# Tuning a nanobody against Leptospira bS16

The target is small ribosomal subunit protein bS16 from Leptospira.

Target sequence: MVKIRLQRTGAKNNPHYRVVAADARSPRDGKFIDILGHYHPAEVKSQTVLDKEKILGWLSKGAQPTGTVLNLIKHEGIWAEYKQSLKK

Starting nanobody, numbered sequentially rather than by an antibody scheme: EVQLVESGGGLVQPGGSLRLSCAASGFTLSGGNAAWFRQAPGKEREGVSGIFTEDGFPYYADSVKGRFTISSDNAKNTVYLQMNSLRPEDTAVYYCARASEFALTIFGPDYYDYWGKGTLVTVSS

A model of the two together, with the target as the first chain:
């Protein structure tokens, strides 16, 4: 089972996250399959950079976003596009 | 001591291609962001493309997506911008910039602490 989840990176006083596709059994901050984006949380203005095409591809294969990642994907409009693609 | 030196600018016809290079000295590019900005005469400086140098994840302004490709070679301490399908509106001075820590806004120039002197790109029919 593949998850789309956050992997912590960055300096001790400047936390930063990769958005990754990873096997659900892999440690959260360990091995991953692919890098799908970057996320820098901030009080005033958070920075989110996502690869929409990669994310849509993994979602179509059944990858499961964690709660935090799902919120990012929704905020960026990618979840709505994915849901649209399921309608027939 | 800390320097970013751009090269590869020049005159090119519409539809043509150029490859810009940004060589860093006095520090290593690993970690944080490296990015290209551009400024046309009479306009504000705008972000073009950047890269998270730790893992090579690229990002692009909508106006250049699909035409420009950014890459880094951490062993050579150099960032590249391949510009294809150039248009007259791409005419500008292109600046290389570096943020030692992750830029809070990927195209916010205030988060980039080192800047090159720029290289001129002219796209003229």
């Amino acid at each position: 089972m593949v998850k789309i989840r956050l992997q912590r990176t960055g300096a001790k006083n400047n936390p930063h996250y990769r958005v990754v596709a990873a096997d659900a059994r892999s440690p959260r901050d360990g091995k991953f399959i692919d890098i799908l984006g970057h996320y820098h949380p901030a009080e005033v203005k958070s920075q989110t950079v996502l690869d929409k095409e990669k994310i849509l591809g993994w979602l179509s294969k059944g990858a499961q976003p964690t709660g935090t990642v799902l919120n990012l994907i929704k905020h960026e409009g990618i979840w709505a596009e994915y849901k649209q693609s399921l309608k027939k | 001591e800390v320097q970013l030196v751009e090269s590869g600018g020049g005159l090119v016809q519409p539809g043509g291609s150029l490859r810009l290079s940004c060589a860093a000295s006095g520090f290593t590019l690993s970690g944080g962001n490296a990015a290209w900005f551009r400024q046309a005469p009479g306009k504000e400086r705008e972000g073009v493309s950047g890269i998270f140098t730790e893992d090579g994840f690229p990002y692009y302004a909508d106006s250049v997506k699909g035409r420009f490709t950014i890459s880094s070679d951490n062993a050579k301490n150099t960032v590249y911008l391949q510009m294809n399908s150039l248009r007259p509106e791409d005419t500008a001075v292109y600046y290389c910039a570096r943020a030692s820590e992750f830029a809070l806004t990927i195209f916010g120039p205030d988060y980039y602490d080192y800047w090159g002197k720029g290289t001129l790109v002219t796209v003229s029919s």

All structures and binding outcomes here are computed predictions, not measurements.

## The CDR2 and CDR3 loops

Step 1. The starting nanobody has no reliable pose, so its CDR2 residues F52 and F57 have no assignable contacts. Does F52I+F57A improve binding?

Result: No, predicted binding is worse, and the start remains the reference, the best design so far. The variant also lacks a clear pose, so contacts cannot explain the loss.

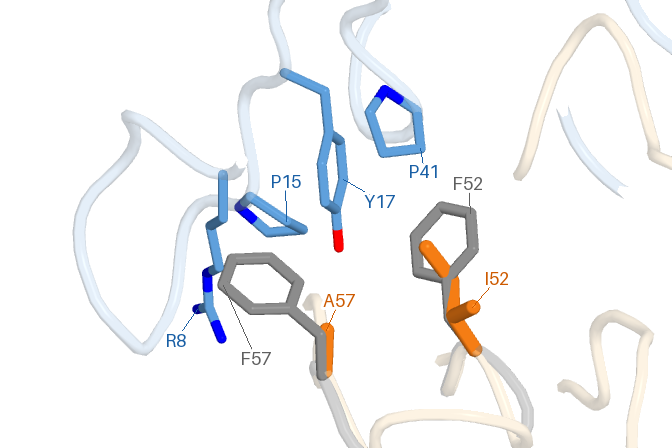
F52I+F57A near target R8, P15, Y17 and P41 (blue), with the old binder laid onto the new pose, old side chains gray and new ones orange. Throughout, dashed lines are the polar contacts of just the one model drawn; the text follows the consensus of the predictions, so the two can differ.

Step 2. In CDR3, T105 and I106 likewise have no established partners. What happens to binding with T105V+I106F?

Result: Binding probably improves, and this becomes the reference. A definite pose emerges, with F106 against target H16, H40, Q47 and V49 and its backbone hydrogen-bonded to Q47. V105 only grazes target Q47. The broad ring plausibly anchors the loop, though neither change is tested alone.

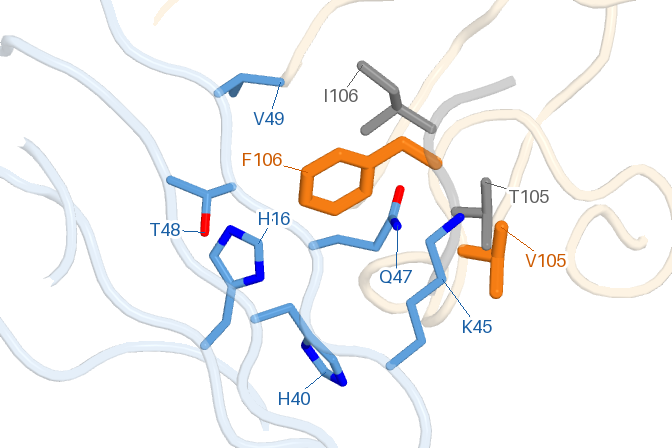
T105V+I106F with target H16, H40, Q47 and V49.

Step 3. Binder F52 rests on target H16, H38 and V49, F57 on target I35 through H38 plus V49 and D51, and L104 on target H40. Is F52V+F57Y+L104R a poorer binder than the reference?

Result: Yes, it is predicted to be far poorer. No reliable pose remains. Disturbing both CDR2 rings may cost important packing, but this step cannot separate the three changes.

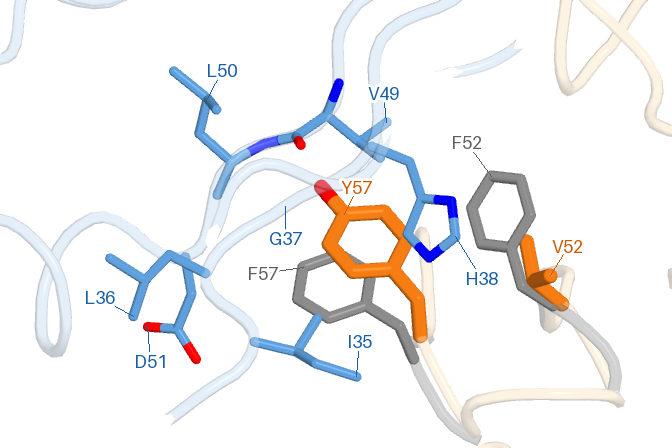
F52V+F57Y laid onto the earlier pose, with target I35 through H38 and V49 through D51.

Step 4. Binder E54 and D55 both form salt bridges with target R18, and D55 also touches target I35 and hydrogen-bonds to H38. Which way does E54Y+D55L shift affinity?

Result: Downward; predicted affinity drops sharply. The nanobody can no longer be placed with confidence, probably because neither tyrosine nor leucine offers a negative charge to the target's arginine.

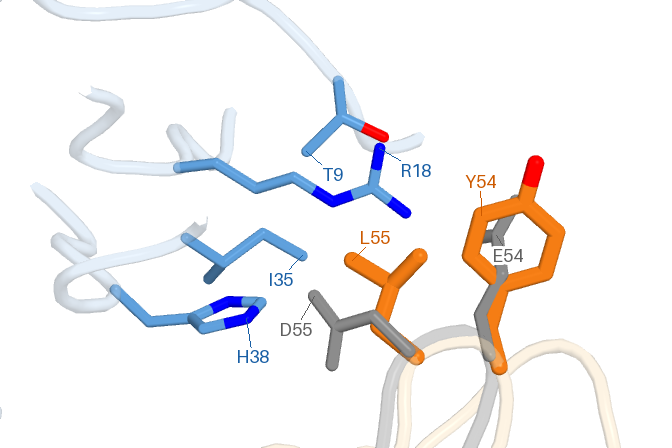
E54Y+D55L laid onto the earlier pose, with target T9, R18, I35 and H38.

Step 5. F57 lies across the target's strands, while CDR3's F102 meets target T9, G10 and H16 and makes a backbone hydrogen bond to N14. Is F57H+F102V better, worse or equivalent?

Result: A much worse binder in the prediction. Its pose is unresolved. Histidine is smaller and more polar than phenylalanine, and valine has less reach, so packing may suffer in both loops.

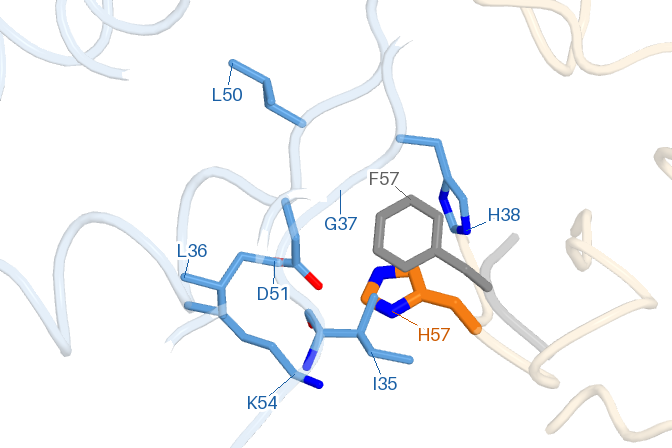
F57H with target I35 through H38, L50, D51 and K54.

Step 6. Binder E101 only brushes target A11 and N14, as V105 does target Q47. Does E101T+V105Y gain or lose affinity?

Result: Neither; computed affinity is about the same, and the reference stays. T101 grazes target N14, and Y105 lies against target K45 and Q47. Contact with these flexible, polar side chains may add little.

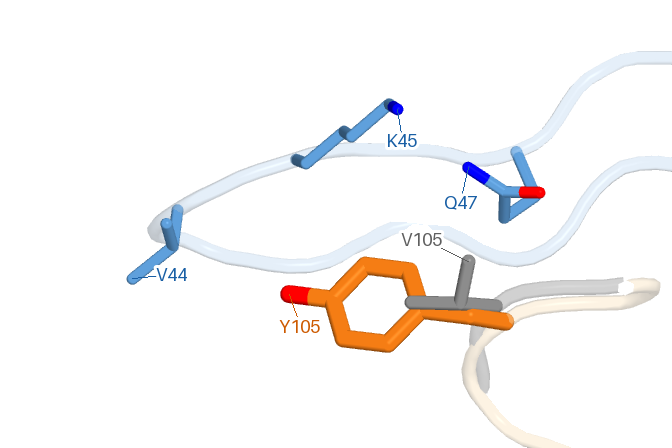
V105Y with target V44, K45 and Q47.

Step 7. F57 covers the strands around target G37, and F102 sits against target T9, G10 and H16. Does F57Y+F102P improve binding?

Result: No, modelled binding is far worse. There is no dependable pose. Proline removes a ring's broad surface and constrains a backbone that had bonded to target N14, while tyrosine adds a hydroxyl that may fit poorly. Either could be responsible.

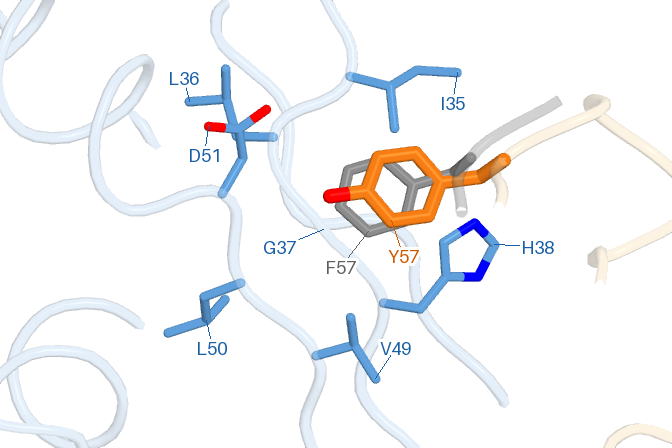
F57Y with target I35 through H38 and V49 through D51.

## Around target N14 and H40, and the nearby strands

Step 8. Binder L104 leans on target H40. What happens to binding with L104R alone?

Result: Predicted binding improves greatly, and L104R joins the reference. R104 hydrogen-bonds to target N14 and the backbone of N13, while its own backbone bonds to target Q47. Arginine's long, polar side chain seems to reach partners that leucine cannot use. This suggests that the loss in step 3 comes from one or both CDR2 changes.

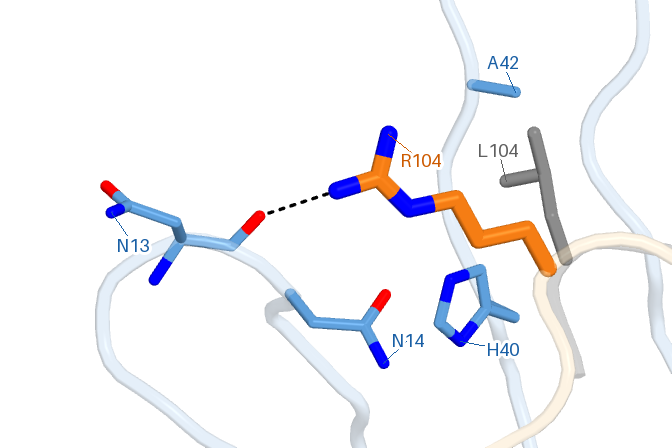
L104R with target N13, N14, H40 and A42.

Step 9. Binder N33, in CDR1, and D110, in CDR3, make no lasting target contact, and E101 skims target A11 and N14. Is N33Q+E101N+D110E a poorer binder than the reference?

Result: No, it is predicted to be better, and all three changes carry forward. N101 packs against target N14 and hydrogen-bonds to it, while Q33 and E110 stay out of steady contact. R104 gains packing on target H40 but loses its backbone bond to Q47. Pairing two asparagine amides may help, but that effect is not isolated.

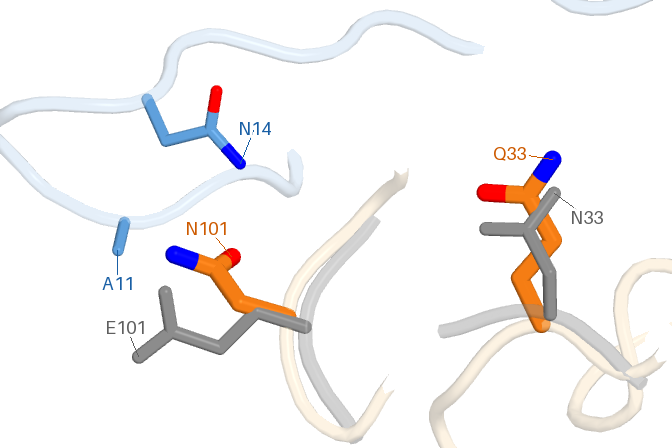
N33Q+E101N with target A11 and N14.

Step 10. F57 now spans target I35 through H38 and V49 through D51, and F106 contacts target H16, H40, Q47 and V49. In which direction does F57Y+F106I move affinity?

Result: Downward; expected affinity falls steeply. The pose becomes uncertain. Restoring the original isoleucine may remove an aromatic anchor, although F57Y also appears in two earlier large losses.

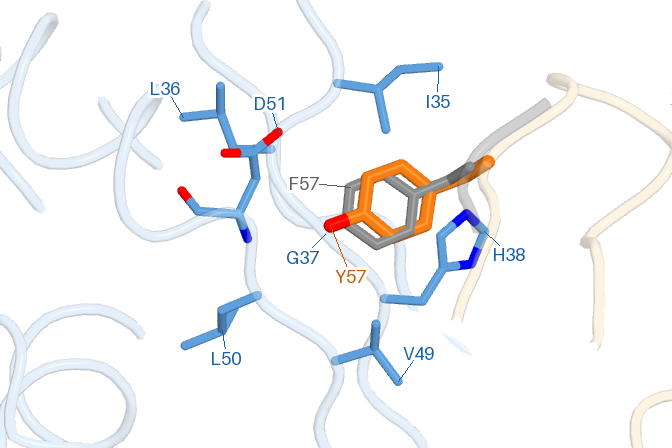
F57Y with target I35 through H38 and V49 through D51.

Step 11. Binder N101 and R104 both hydrogen-bond to target N14, and R104 also engages target N13 and H40. Is N101H+R104G better, worse or equivalent?

Result: A far worse binder, by prediction. No convincing pose is found. Glycine gives up all of arginine's side-chain contacts and may loosen the loop, though the histidine could contribute too.

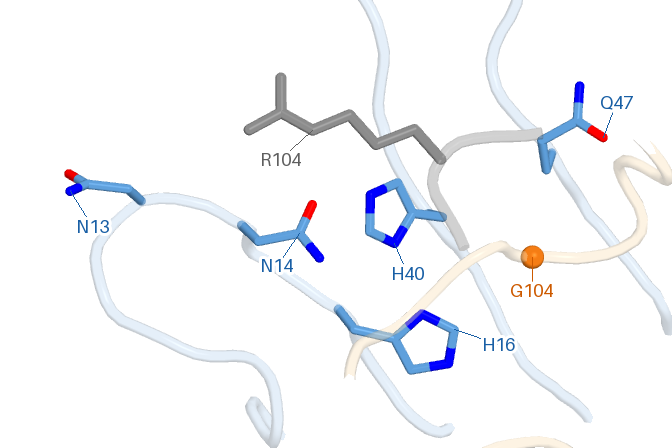
R104G laid onto the earlier pose, with target N13, N14, H16, H40 and Q47.

Step 12. Binder F102 and F106 both press on target H16. F106 also meets target H40, which A103 just brushes. Does F102I+A103L+F106Y gain or lose affinity?

Result: It loses a great deal of predicted affinity. I102 has no steady contact, and L103 still only brushes target H40. Y106 hydrogen-bonds to target H16 and keeps its packing on Q47 and V49, but loses H40 and the backbone bond to Q47. The new hydrogen bond apparently cannot replace the lost aromatic packing.

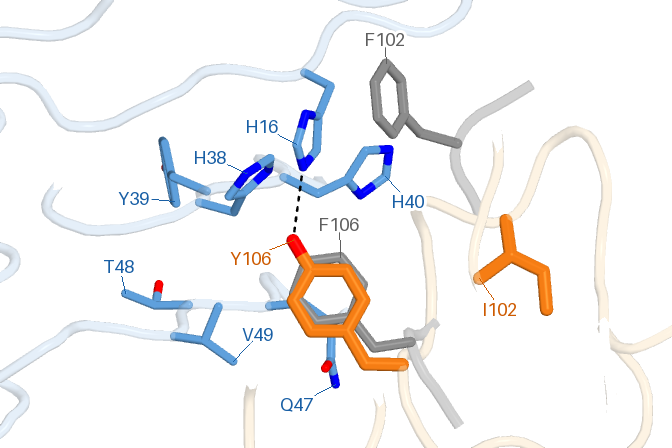
F102I+F106Y with target H16, H40, Q47 and V49.

Step 13. F102 covers target T9, G10 and H16, while R104 bonds to target N13 and N14 and rests on H40. Does F102N+R104T improve binding?

Result: No, computed binding is much worse. N102 touches and hydrogen-bonds to target H16, and T104 keeps target H40. Neither reaches target T9, G10, N13 or N14, suggesting that these shorter side chains cannot span the patch.

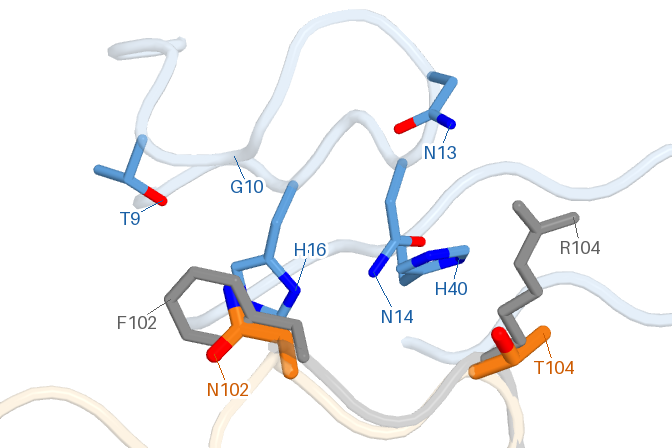
F102N+R104T with target T9, G10, N13, N14, H16 and H40.

## Around target R18 and H38, and the interface rim

Step 14. Binder F52 sits on target H16 and H38, E54 pairs with target R18, and V105 contacts target Q47. What happens to binding with F52V+E54S+V105Y?

Result: Binding probably deteriorates severely. V52 retains only target H38, S54 scarcely reaches target R18, Y105 shifts to target K45, and F106 loses target H40. Since V105Y is tolerated in step 6, the missing ring and salt bridge are the likelier causes.

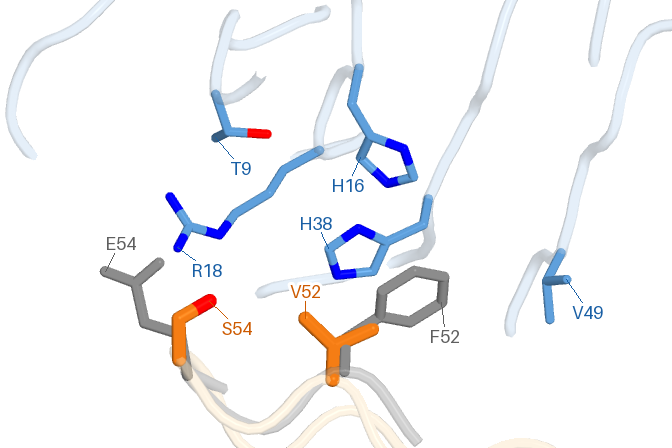
F52V+E54S with target T9, H16, R18, H38 and V49.

Step 15. F52 contacts target H16 and H38, and F57 bridges the strands carrying target G37 and V49. Is F52M+F57L a poorer binder than the reference?

Result: Yes, far poorer in the model. It has no settled pose. Both replacements are hydrophobic, which suggests that flat aromatic shape matters at one or both sites.

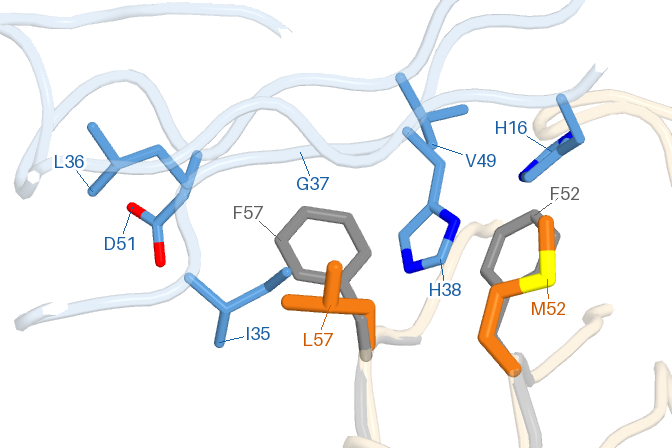
F52M+F57L laid onto the earlier pose, with target H16, I35 through H38, V49 and D51.

Step 16. F57 touches target I35 through H38 and V49 through D51. Which way does F57M alone shift affinity?

Result: Downward; affinity likely drops a long way. M57 holds target L36, G37, H38 and V49 but loses I35, L50 and D51. Binder F52, E54 and D55 gain packing on target V49, I35 and H38 respectively, yet D55 loses its salt bridge to target R18. The ring seems both to cover the strands and to position its neighbors.

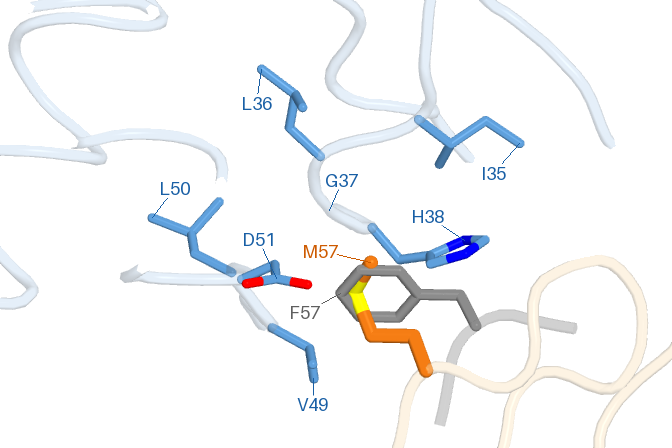
F57M with target I35 through H38 and V49 through D51.

Step 17. Neither T53 in CDR2 nor Y111 in CDR3 touches the target consistently. Is T53I+Y111E better, worse or equivalent?

Result: A better predicted binder, and the new reference. Neither new residue makes steady contact, so contacts do not explain the gain. An effect on loop shape or overall charge is possible.

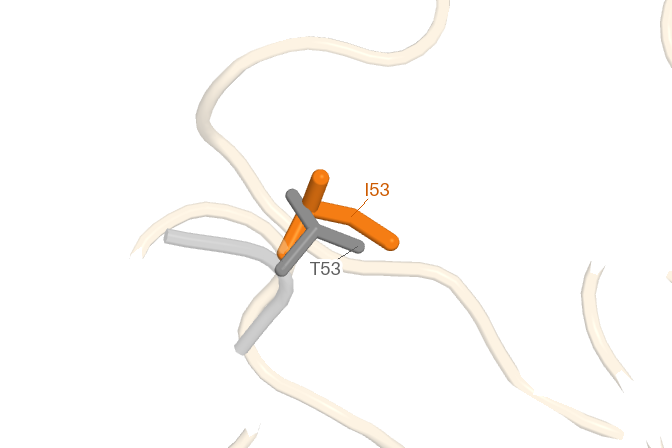
T53I, with no target residue close enough to be drawn.

Step 18. F57 still stretches across the strands around target G37, and A103 lightly touches target H40. Does F57H+A103Q gain or lose affinity?

Result: It loses heavily in modelled affinity. The pose is no longer trustworthy. As in step 5, histidine may be a poor substitute for the larger nonpolar ring, though glutamine could also crowd CDR3.

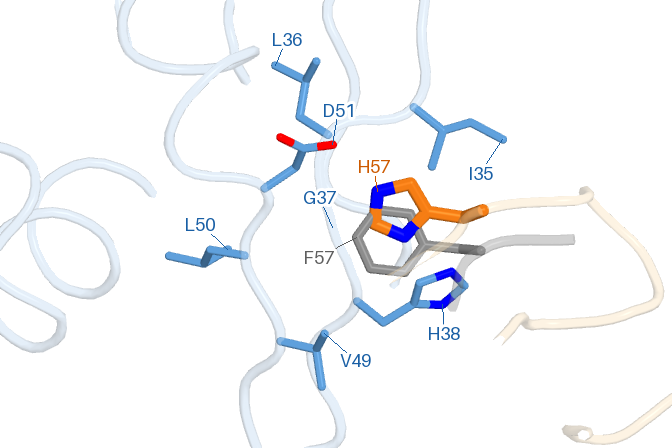
F57H with target I35 through H38 and V49 through D51.

Step 19. In the current reference, binder N101 makes only glancing contact with target N14. Does N101Y improve binding?

Result: No, it is predicted to be roughly neutral, and the reference stays. Y101 also just grazes target N14, while F57 loses contact with target I35. Position 101 appears to be a tolerant edge site.

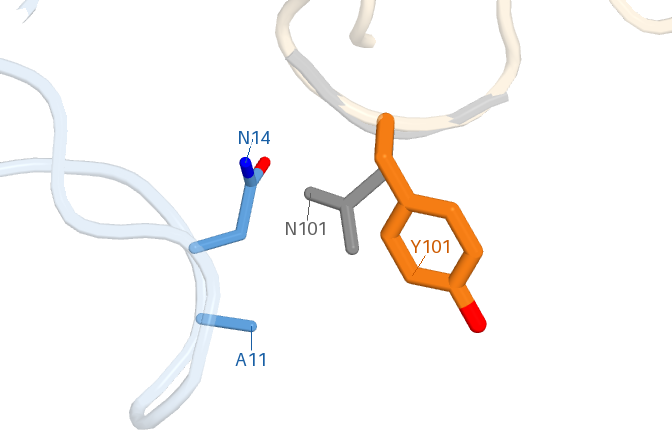
N101Y with target A11 and N14.

## The whole interface

The best design comes from step 17. It carries N33Q+T53I+E101N+L104R+T105V+I106F+D110E+Y111E, has a confidently modelled interface, and is predicted to bind far better than the start.

Final sequence: EVQLVESGGGLVQPGGSLRLSCAASGFTLSGGQAAWFRQAPGKEREGVSGIFIEDGFPYYADSVKGRFTISSDNAKNTVYLQMNSLRPEDTAVYYCARASNFARVFFGPEEYDYWGKGTLVTVSS

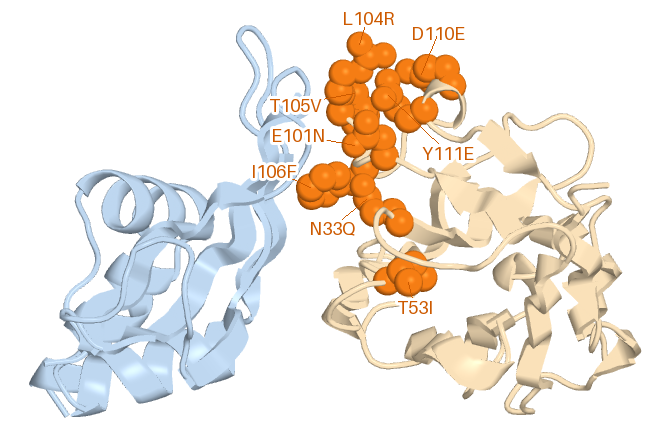
The final complex, with the target pale blue, the binder pale orange and side chains that differ from the start as orange spheres.

The predictions favor a binder that lays phenylalanines across the target's strands. In CDR2, F57 covers target I35 through H38 and V49 through D51, F52 meets target H16 and H38, and Y59 adds contact with target V49. In CDR3, F102 covers target T9, G10 and H16, and F106 sits among target H16, H40 and Q47 through V49. Their backbones hydrogen-bond to target N14 and Q47 respectively.

Around those rings, the predictions favor acidic residues at binder positions 54 and 55, facing target R18, and arginine at 104. L104R is the only gain isolated to a single change, although in the final model R104 retains only its packing on target H40. Positions 101 and 105 appear more forgiving.

The changes to avoid are removing the acidic pair, shortening R104, and replacing the four phenylalanines with aliphatic or more polar side chains. Among the rings, the evidence is firmest for F57, since the others are only ever changed in combination.